# Shaping an antibody against an ArsR family regulator

An arginine projects from a helix of the target, among aromatic, aliphatic and polar neighbours. The target is an ArsR family transcriptional regulator from Methanomicrobiales, possibly just one domain of it, and the binder is an antibody Fv. All structures and binding effects here are computed, not measured.

Target sequence: MRERLRRINLQRQMLTLITSKPGCTLQELFETYSESHRSWEIRYHLQWLVRHGVVALRPGPRAIHCYPTGKRLAC

Starting antibody: VH: QVQLVQSGAEVKKPGSSVKVSCKASGGTFNNYTVSWVRQAPGQGLEWMGGIDPTLRETNYAQKFQGRVTITADESTSTAYMELSSLRSEDTAVYYCARGTGNPRNYNNFAVWGQGTMVTVSS VL: QSVLTQPPSVSGAPGQRVTISCTGGNSNIGPNNDVHWYQQLPGAAPKLLIYGDDKRPSGVPDRFSGSQSGTSASLAITGLQADDEADYYCQSERGWSNLRFFGGGTQLTVL

Here is the predicted structure of the unmutated complex.
Amino acid sequence: MRERLRRINLQRQMLTLITSKPGCTLQELFETYSESHRSWEIRYHLQWLVRHGVVALRPGPRAIHCYPTGKRLAC
Amino acid sequence: QVQLVQSGAEVKKPGSSVKVSCKASGGTFNNYTVSWVRQAPGQGLEWMGGIDPTLRETNYAQKFQGRVTITADESTSTAYMELSSLRSEDTAVYYCARGTGNPRNYNNFAVWGQGTMVTVSS
Amino acid sequence: QSVLTQPPSVSGAPGQRVTISCTGGNSNIGPNNDVHWYQQLPGAAPKLLIYGDDKRPSGVPDRFSGSQSGTSASLAITGLQADDEADYYCQSERGWSNLRFFGGGTQLTVL
Repeated sequence: MRERLRRINLQRQMLTLITSKPGCTLQELFETYSESHRSWEIRYHLQWLVRHGVVALRPGPRAIHCYPTGKRLAC
Repeated sequence: QVQLVQSGAEVKKPGSSVKVSCKASGGTFNNYTVSWVRQAPGQGLEWMGGIDPTLRETNYAQKFQGRVTITADESTSTAYMELSSLRSEDTAVYYCARGTGNPRNYNNFAVWGQGTMVTVSS
Repeated sequence: QSVLTQPPSVSGAPGQRVTISCTGGNSNIGPNNDVHWYQQLPGAAPKLLIYGDDKRPSGVPDRFSGSQSGTSASLAITGLQADDEADYYCQSERGWSNLRFFGGGTQLTVL
């Protein structure tokens, strides 16, 4: 239960960050949470946000950039 | 249960290229990074690179940067690894591998293909 | 050259306990990344033995255990059996770059 709630909080935090800084890189996203979360947790939630159309990725010449789509997370 | 099935053995001359395929069946293709790992005769495992089909993120070990290209076709659930400028030292078994099930397996190799022997000889 | 260092070989008698170490730098083994272990029997593809530092996949007996402390990880095998004779590899990852690293491998001999 506590771990599930911690994972839900991470996903919402990541979306909040991406919404406040559209175009942030994968590296910026991972480094923001790397002190408090394992890399698989960050990757799992990013993949979820992309699969469900909440976040869009745009590859650039040196980095992949994250953008919000405007779709909300379900309650 | 997901299975990874690889293309057959190849014999190549130095300076040529080889392209090995890895088809996923019996599970989802796009949840995990698909990696390529090689093993020369009598040697250890060596990670070459991988692709995250969901994020379209490709990463390579520094040793292979510039010689390896890893791609995926989500519509056929197939990953590919192409190694160019082959040398005799590239003689090895090439495996594809990925995680499955538990999210903690995103960064490991819970599932392995059967291996593809590539022999480079003049 | 492996980023992760393992002893080249270890040995033990049937019924004994052996451990295999895996040592890396801060960016390869640490509190925010997992270490995984693989068993490779002669002529076979590797098999996932331990994931997430200390977790066993279904079908792996509890005499196999893993641990991580600081920049080191360890695989322990108790009740050593002849069928445990194999090569063992540790594997870590570097999260944001999505890189993977294997140890050099350890040949376990059961005497």

Numbering is sequential along each chain. Antibody residues carry VH or VL, and unlabelled residues belong to the target. Each candidate is built from and compared with the parent, the best design so far.

## Candidate 1

Problem: What does VH Tyr32Glu + VL Asn98Gln do in CDR-H1 and CDR-L3?

Solution: Predicted affinity is higher, and both substitutions are kept. VL Asn98 rests against Arg43; the longer glutamine adds a hydrogen bond, plausibly through better reach. VH Glu32 grazes Gln47, whereas the tyrosine had no lasting contact. Neighbouring contacts also shift, so neither substitution earns sole credit.

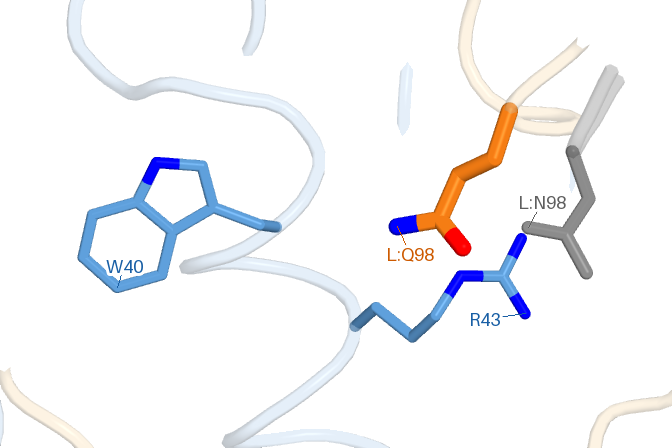
VL Asn98Gln near Trp40 and Arg43, with the old side chain gray, the new orange and target residues blue. Each close-up shows one of several predicted models, with close polar atoms joined by dashes; the discussion ignores those that don't recur across predictions.

## Candidate 2

Problem: How does VH Pro103Leu + VH Asn107Ile fare in CDR-H3?

Solution: It scores far below the parent. VH Pro103 lies against Tyr44 and VH Asn107 against Trp40, but the candidate cannot be placed reliably. Losing proline's rigidity may unsettle the loop.

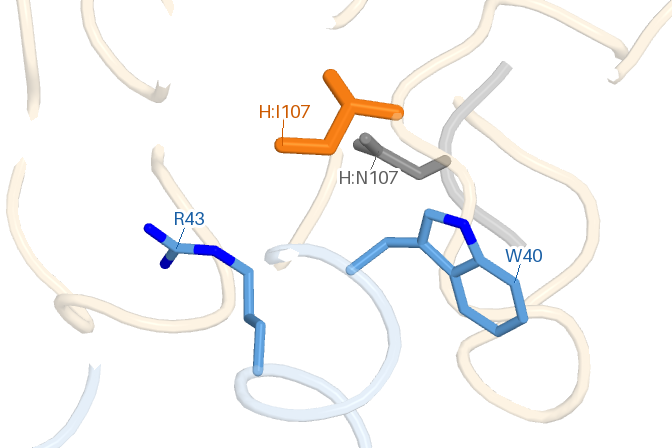
VH Asn107Ile near Trp40 and Arg43, overlaid on the parent's pose.

## Candidate 3

Problem: What follows from VH Thr33Glu + VL Asp34Tyr, in CDR-H1 and CDR-L1?

Solution: The pair is predicted to be very damaging, with no dependable pose. In the parent, VH Thr33 brushes Arg43, while VL Asp34 forms a salt bridge with Arg38 and a hydrogen bond with Trp40. Tyrosine may be too bulky, or glutamate may crowd the acids already around Arg43.

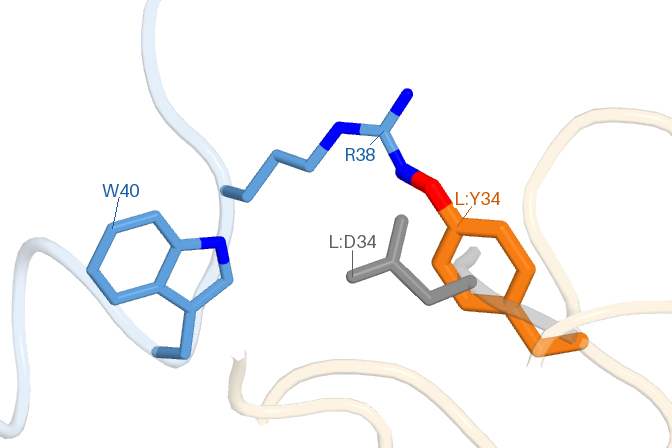
VL Asp34Tyr beside Arg38 and Trp40.

## Candidate 4

Problem: What about VH Thr33Ile + VL Asp34Ser at the same positions?

Solution: This candidate scores above the parent and replaces it. VH Ile33 turns a glancing touch on Arg43 into packing, probably along the arginine's hydrocarbon stem. VL Ser34 hydrogen-bonds to Arg38, giving up the salt bridge and the Trp40 bond. Those interactions therefore appear dispensable.

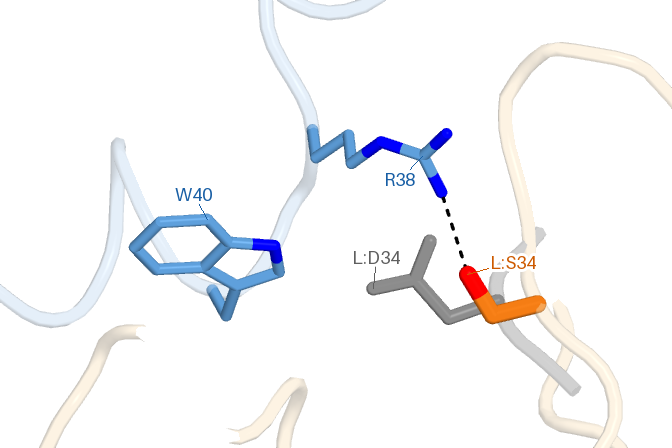
VL Asp34Ser beside Arg38 and Trp40.

## Candidate 5

Problem: How does VH Arg104Asp + VL Gly95Pro affect CDR-H3 and CDR-L3?

Solution: By the model, binding is far less likely, and no trustworthy pose emerges. VH Arg104 leans on Trp40 despite the like charge of nearby Arg7; aspartate offers much less surface. VL Gly95 bonds to Ser39 through its backbone, which proline could distort.

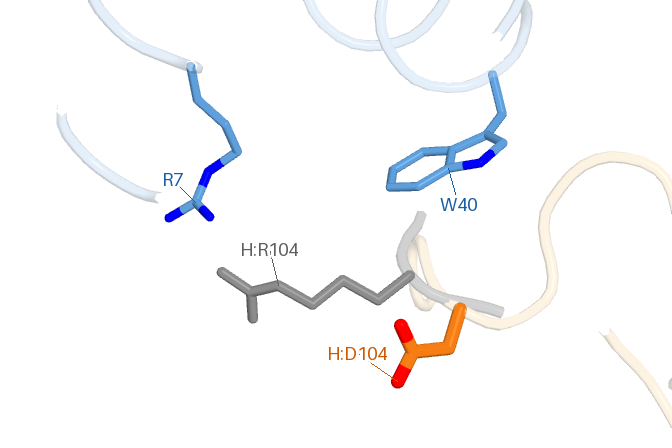
VH Arg104Asp near Arg7 and Trp40, overlaid on the parent's pose.

## Candidate 6

Problem: What happens with VH Leu55Asn + VL Asn32Leu, in CDR-H2 and CDR-L1?

Solution: Predicted affinity is much lower, and the pose is unresolved. VH Leu55 nestles among Arg43, Leu46, Gln47 and Leu57, a partly greasy patch that may suit asparagine poorly. VL Asn32 only skims Ser34 and Arg38 in the parent.

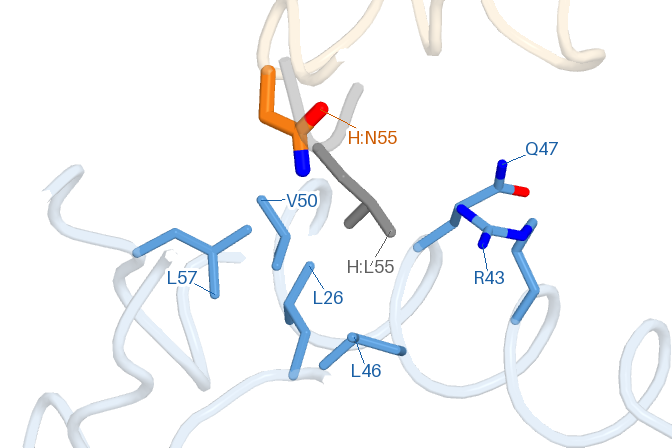
VH Leu55Asn near Arg43, Leu46, Gln47 and Leu57, overlaid on the parent's pose.

## Candidate 7

Problem: Where does VH Asn31Phe + VH Glu57Gln, in CDR-H1 and CDR-H2, lead?

Solution: It is predicted to be harmful. VH Phe31 packs against Gln47 and Arg51, which asparagine only grazed, and its backbone bonds to Gln47. However, VH Gln57 trades the Arg43 salt bridge for a hydrogen bond and loses Ile64, while VL Trp96 loses Leu26. The missing charge may outweigh the added packing.

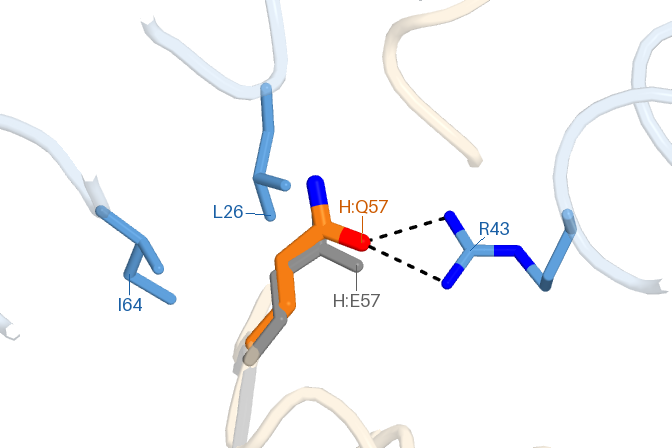
VH Glu57Gln beside Leu26, Arg43 and Ile64.

## Candidate 8

Problem: What does VH Leu55Arg + VL Trp96Val do in CDR-H2 and CDR-L3?

Solution: The candidate scores far below the parent and has no reliable placement. VH Arg55 would put positive charge beside Arg43, where leucine fits. VL Trp96 covers Leu26, Gln27 and Phe30, a surface valine probably cannot span.

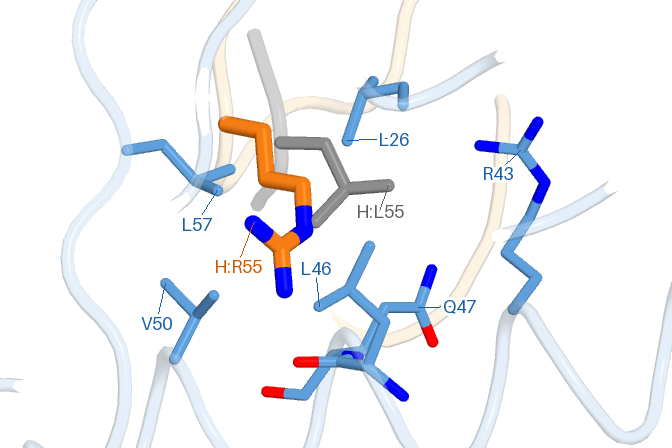
VH Leu55Arg near Arg43, Leu46 and Leu57, overlaid on the parent's pose.

## Candidate 9

Problem: How does CDR-H2 respond to VH Asp52His + VH Leu55Met?

Solution: The model finds binding far less likely and settles on no pose. VH Asp52 makes a salt bridge with Arg43 and a hydrogen bond with Gln47; histidine lacks its negative charge. Methionine preserves the greasiness of VH Leu55, though not its branched shape.

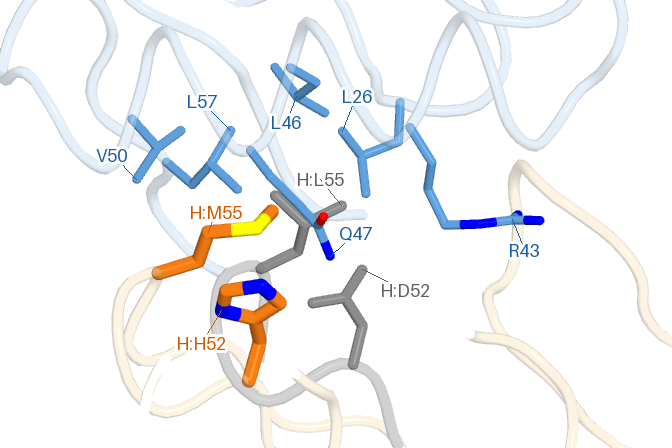
VH Leu55Met + VH Asp52His near Arg43, Leu46, Gln47 and Leu57.

## Candidate 10

Problem: What comes of VL Ser34Arg + VL Arg100Lys, in CDR-L1 and CDR-L3?

Solution: The pair is predicted to be advantageous and is carried forward. VL Arg34 replaces a hydrogen bond to Arg38 with a nearby like charge, and neither residue at VL position 100 holds a steady contact. The contacts do not explain the gain.

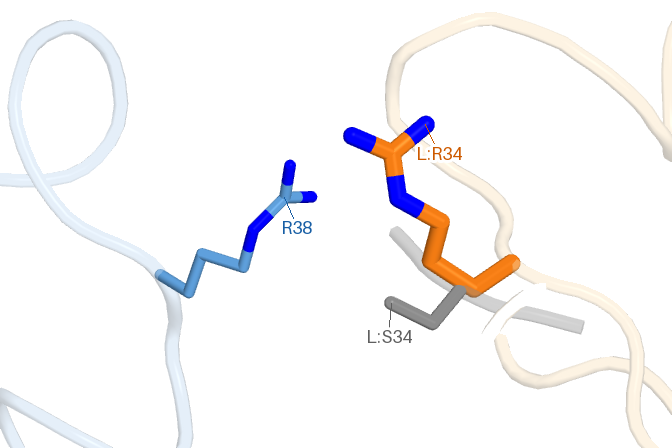
VL Ser34Arg beside Arg38.

## Candidate 11

Problem: What is the effect of VH Arg56Gly + VL Arg34Ser, in CDR-H2 and CDR-L1?

Solution: Predicted affinity is about unchanged, so the parent stays. VH position 56 grazes Ile64 either way, and VL Ser34 only brushes Arg38, removing the like-charge pairing. Elsewhere, VH Asn31 gains a bond to Arg51 and VH Arg104 meets Trp40. VL Arg34 seems inessential.

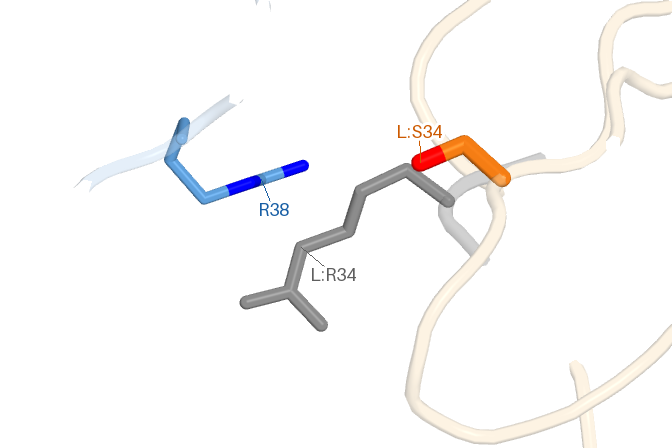
VL Arg34Ser beside Arg38.

## Candidate 12

Problem: How does VH Thr54Ile + VL Gly95Ala fare in CDR-H2 and CDR-L3?

Solution: It is predicted to be severely damaging, leaving the pose uncertain. VH Thr54 rests on Gln47 and Val50 and hydrogen-bonds to Arg51, which isoleucine's side chain cannot do. VL Gly95 only skims Ser39 here, but its loop may need glycine's backbone freedom.

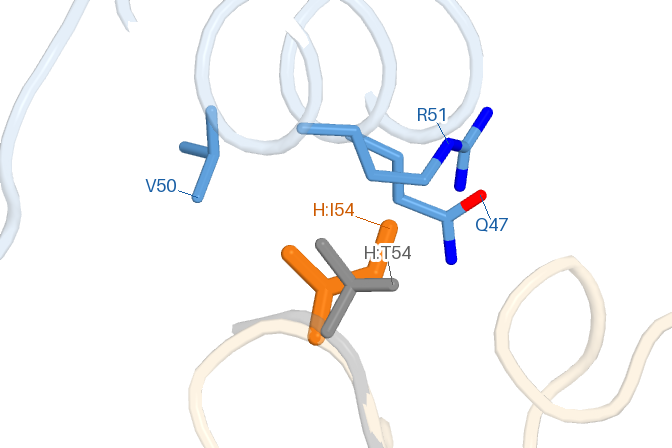
VH Thr54Ile near Gln47, Val50 and Arg51, overlaid on the parent's pose.

## Candidate 13

Problem: What follows from VH Asn31Leu + VH Leu55Phe, in CDR-H1 and CDR-H2?

Solution: Predicted affinity is far lower, without a credible pose. VH Asn31 has only glancing contact with Gln47 and Arg51, so suspicion falls on VH Phe55, whose ring may not fit leucine's place by Leu46 and Leu57.

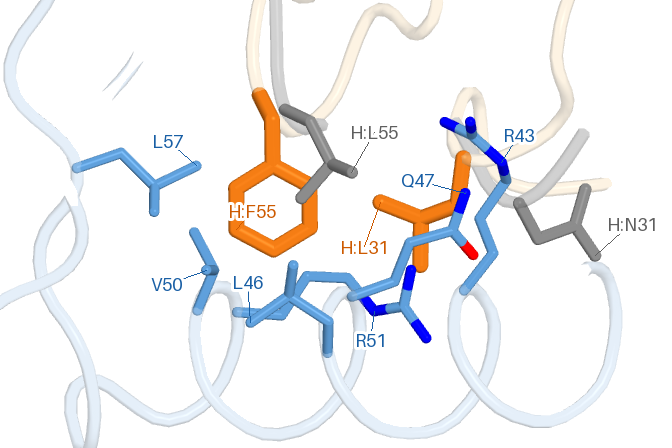
VH Leu55Phe + VH Asn31Leu near Leu46, Gln47, Arg51 and Leu57, overlaid on the parent's pose.

## Candidate 14

Problem: What does VH Asn30Trp + VH Pro103Val do in CDR-H1 and CDR-H3?

Solution: It scores far below the parent. Local contacts hardly change: VH Trp30 still grazes Gln47 and Arg51, and VH Val103 still meets Tyr44. Yet VH Leu55 loses Arg43, VH Glu57 loses Ile64 and VL Gln98 loses Ser39, suggesting a wider shift in fit.

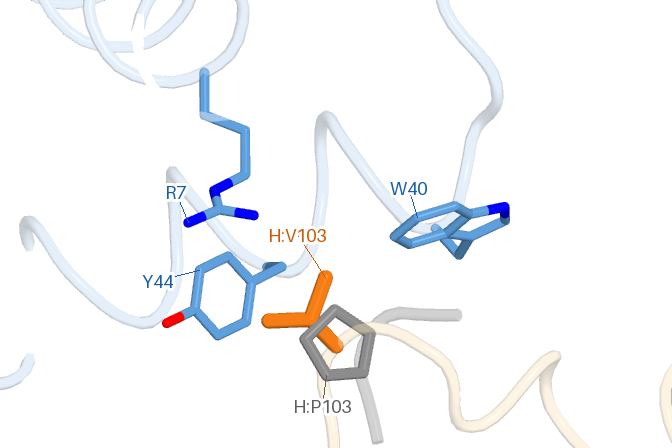
VH Pro103Val near Arg7, Trp40 and Tyr44.

## Candidate 15

Problem: What about VH Pro103Asp + VL Trp96Ser, in CDR-H3 and CDR-L3?

Solution: The pair is predicted to be very harmful. VH Asp103 loses Tyr44, and VL Ser96 loses Leu26, Gln27 and Phe30. VH Leu55 picks up Leu26 and Val50, and VH Asn105 picks up Trp40, but these apparently cannot replace the packing of the lost rings.

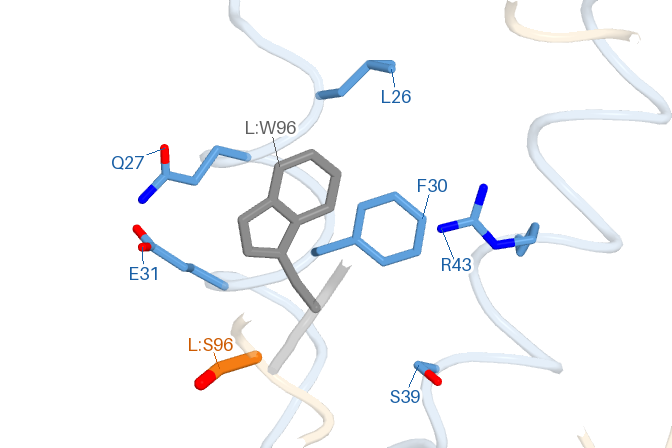
VL Trp96Ser beside Leu26, Gln27 and Phe30.

## Candidate 16

Problem: How does VH Thr54Ser + VL Gly95Asp affect CDR-H2 and CDR-L3?

Solution: By the model, it is far less likely to bind, and no convincing pose is found. VH Ser54 retains a hydroxyl for Arg51 but lacks the methyl that may help against Gln47 and Val50. VL Asp95 may strain the loop beside Ser39.

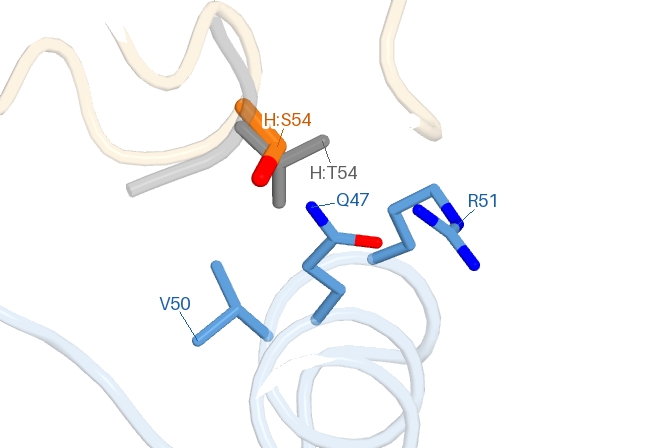
VH Thr54Ser near Gln47, Val50 and Arg51, overlaid on the parent's pose.

## What the target favors

Candidate 10 is the best design, scoring far above the start with a confidently predicted interface. It carries VH Tyr32Glu + VH Thr33Ile + VL Asp34Arg + VL Asn98Gln + VL Arg100Lys.

Final antibody: VH: QVQLVQSGAEVKKPGSSVKVSCKASGGTFNNEIVSWVRQAPGQGLEWMGGIDPTLRETNYAQKFQGRVTITADESTSTAYMELSSLRSEDTAVYYCARGTGNPRNYNNFAVWGQGTMVTVSS VL: QSVLTQPPSVSGAPGQRVTISCTGGNSNIGPNNRVHWYQQLPGAAPKLLIYGDDKRPSGVPDRFSGSQSGTSASLAITGLQADDEADYYCQSERGWSQLKFFGGGTQLTVL

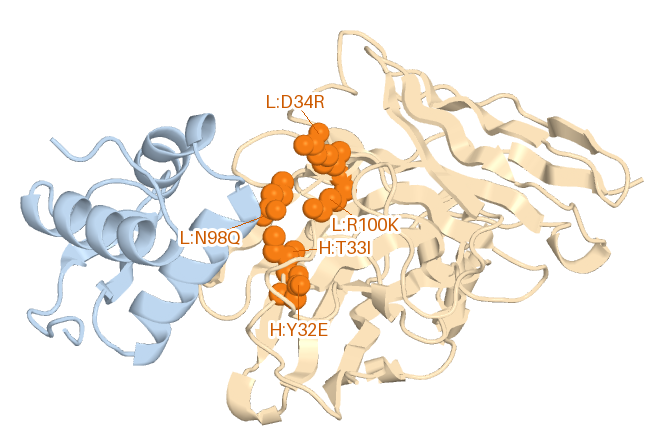
The whole final complex, target pale blue and binder pale orange, with side chains differing from the start as orange spheres.

The predictions favor surrounding Arg43 with acids at VH Asp52 and VH Glu57, an aliphatic side chain at VH Ile33 and a hydrogen-bonding amide at VL Gln98. They also favor VH Leu55 against Leu46 and Leu57, the broad ring of VL Trp96 over Leu26, Gln27 and Phe30, VH Pro103 against Tyr44, and VH Thr54 for both packing and bonding near Val50 and Arg51. Arg38 seems to need no acidic partner, since serine and arginine both serve at VL position 34.

The predictions argue against neutralizing the acids around Arg43, shrinking VL Trp96, or replacing VH Thr54, VH Leu55, VH Pro103 or VL Gly95. Because every substitution comes paired with another, each of these preferences remains an inference.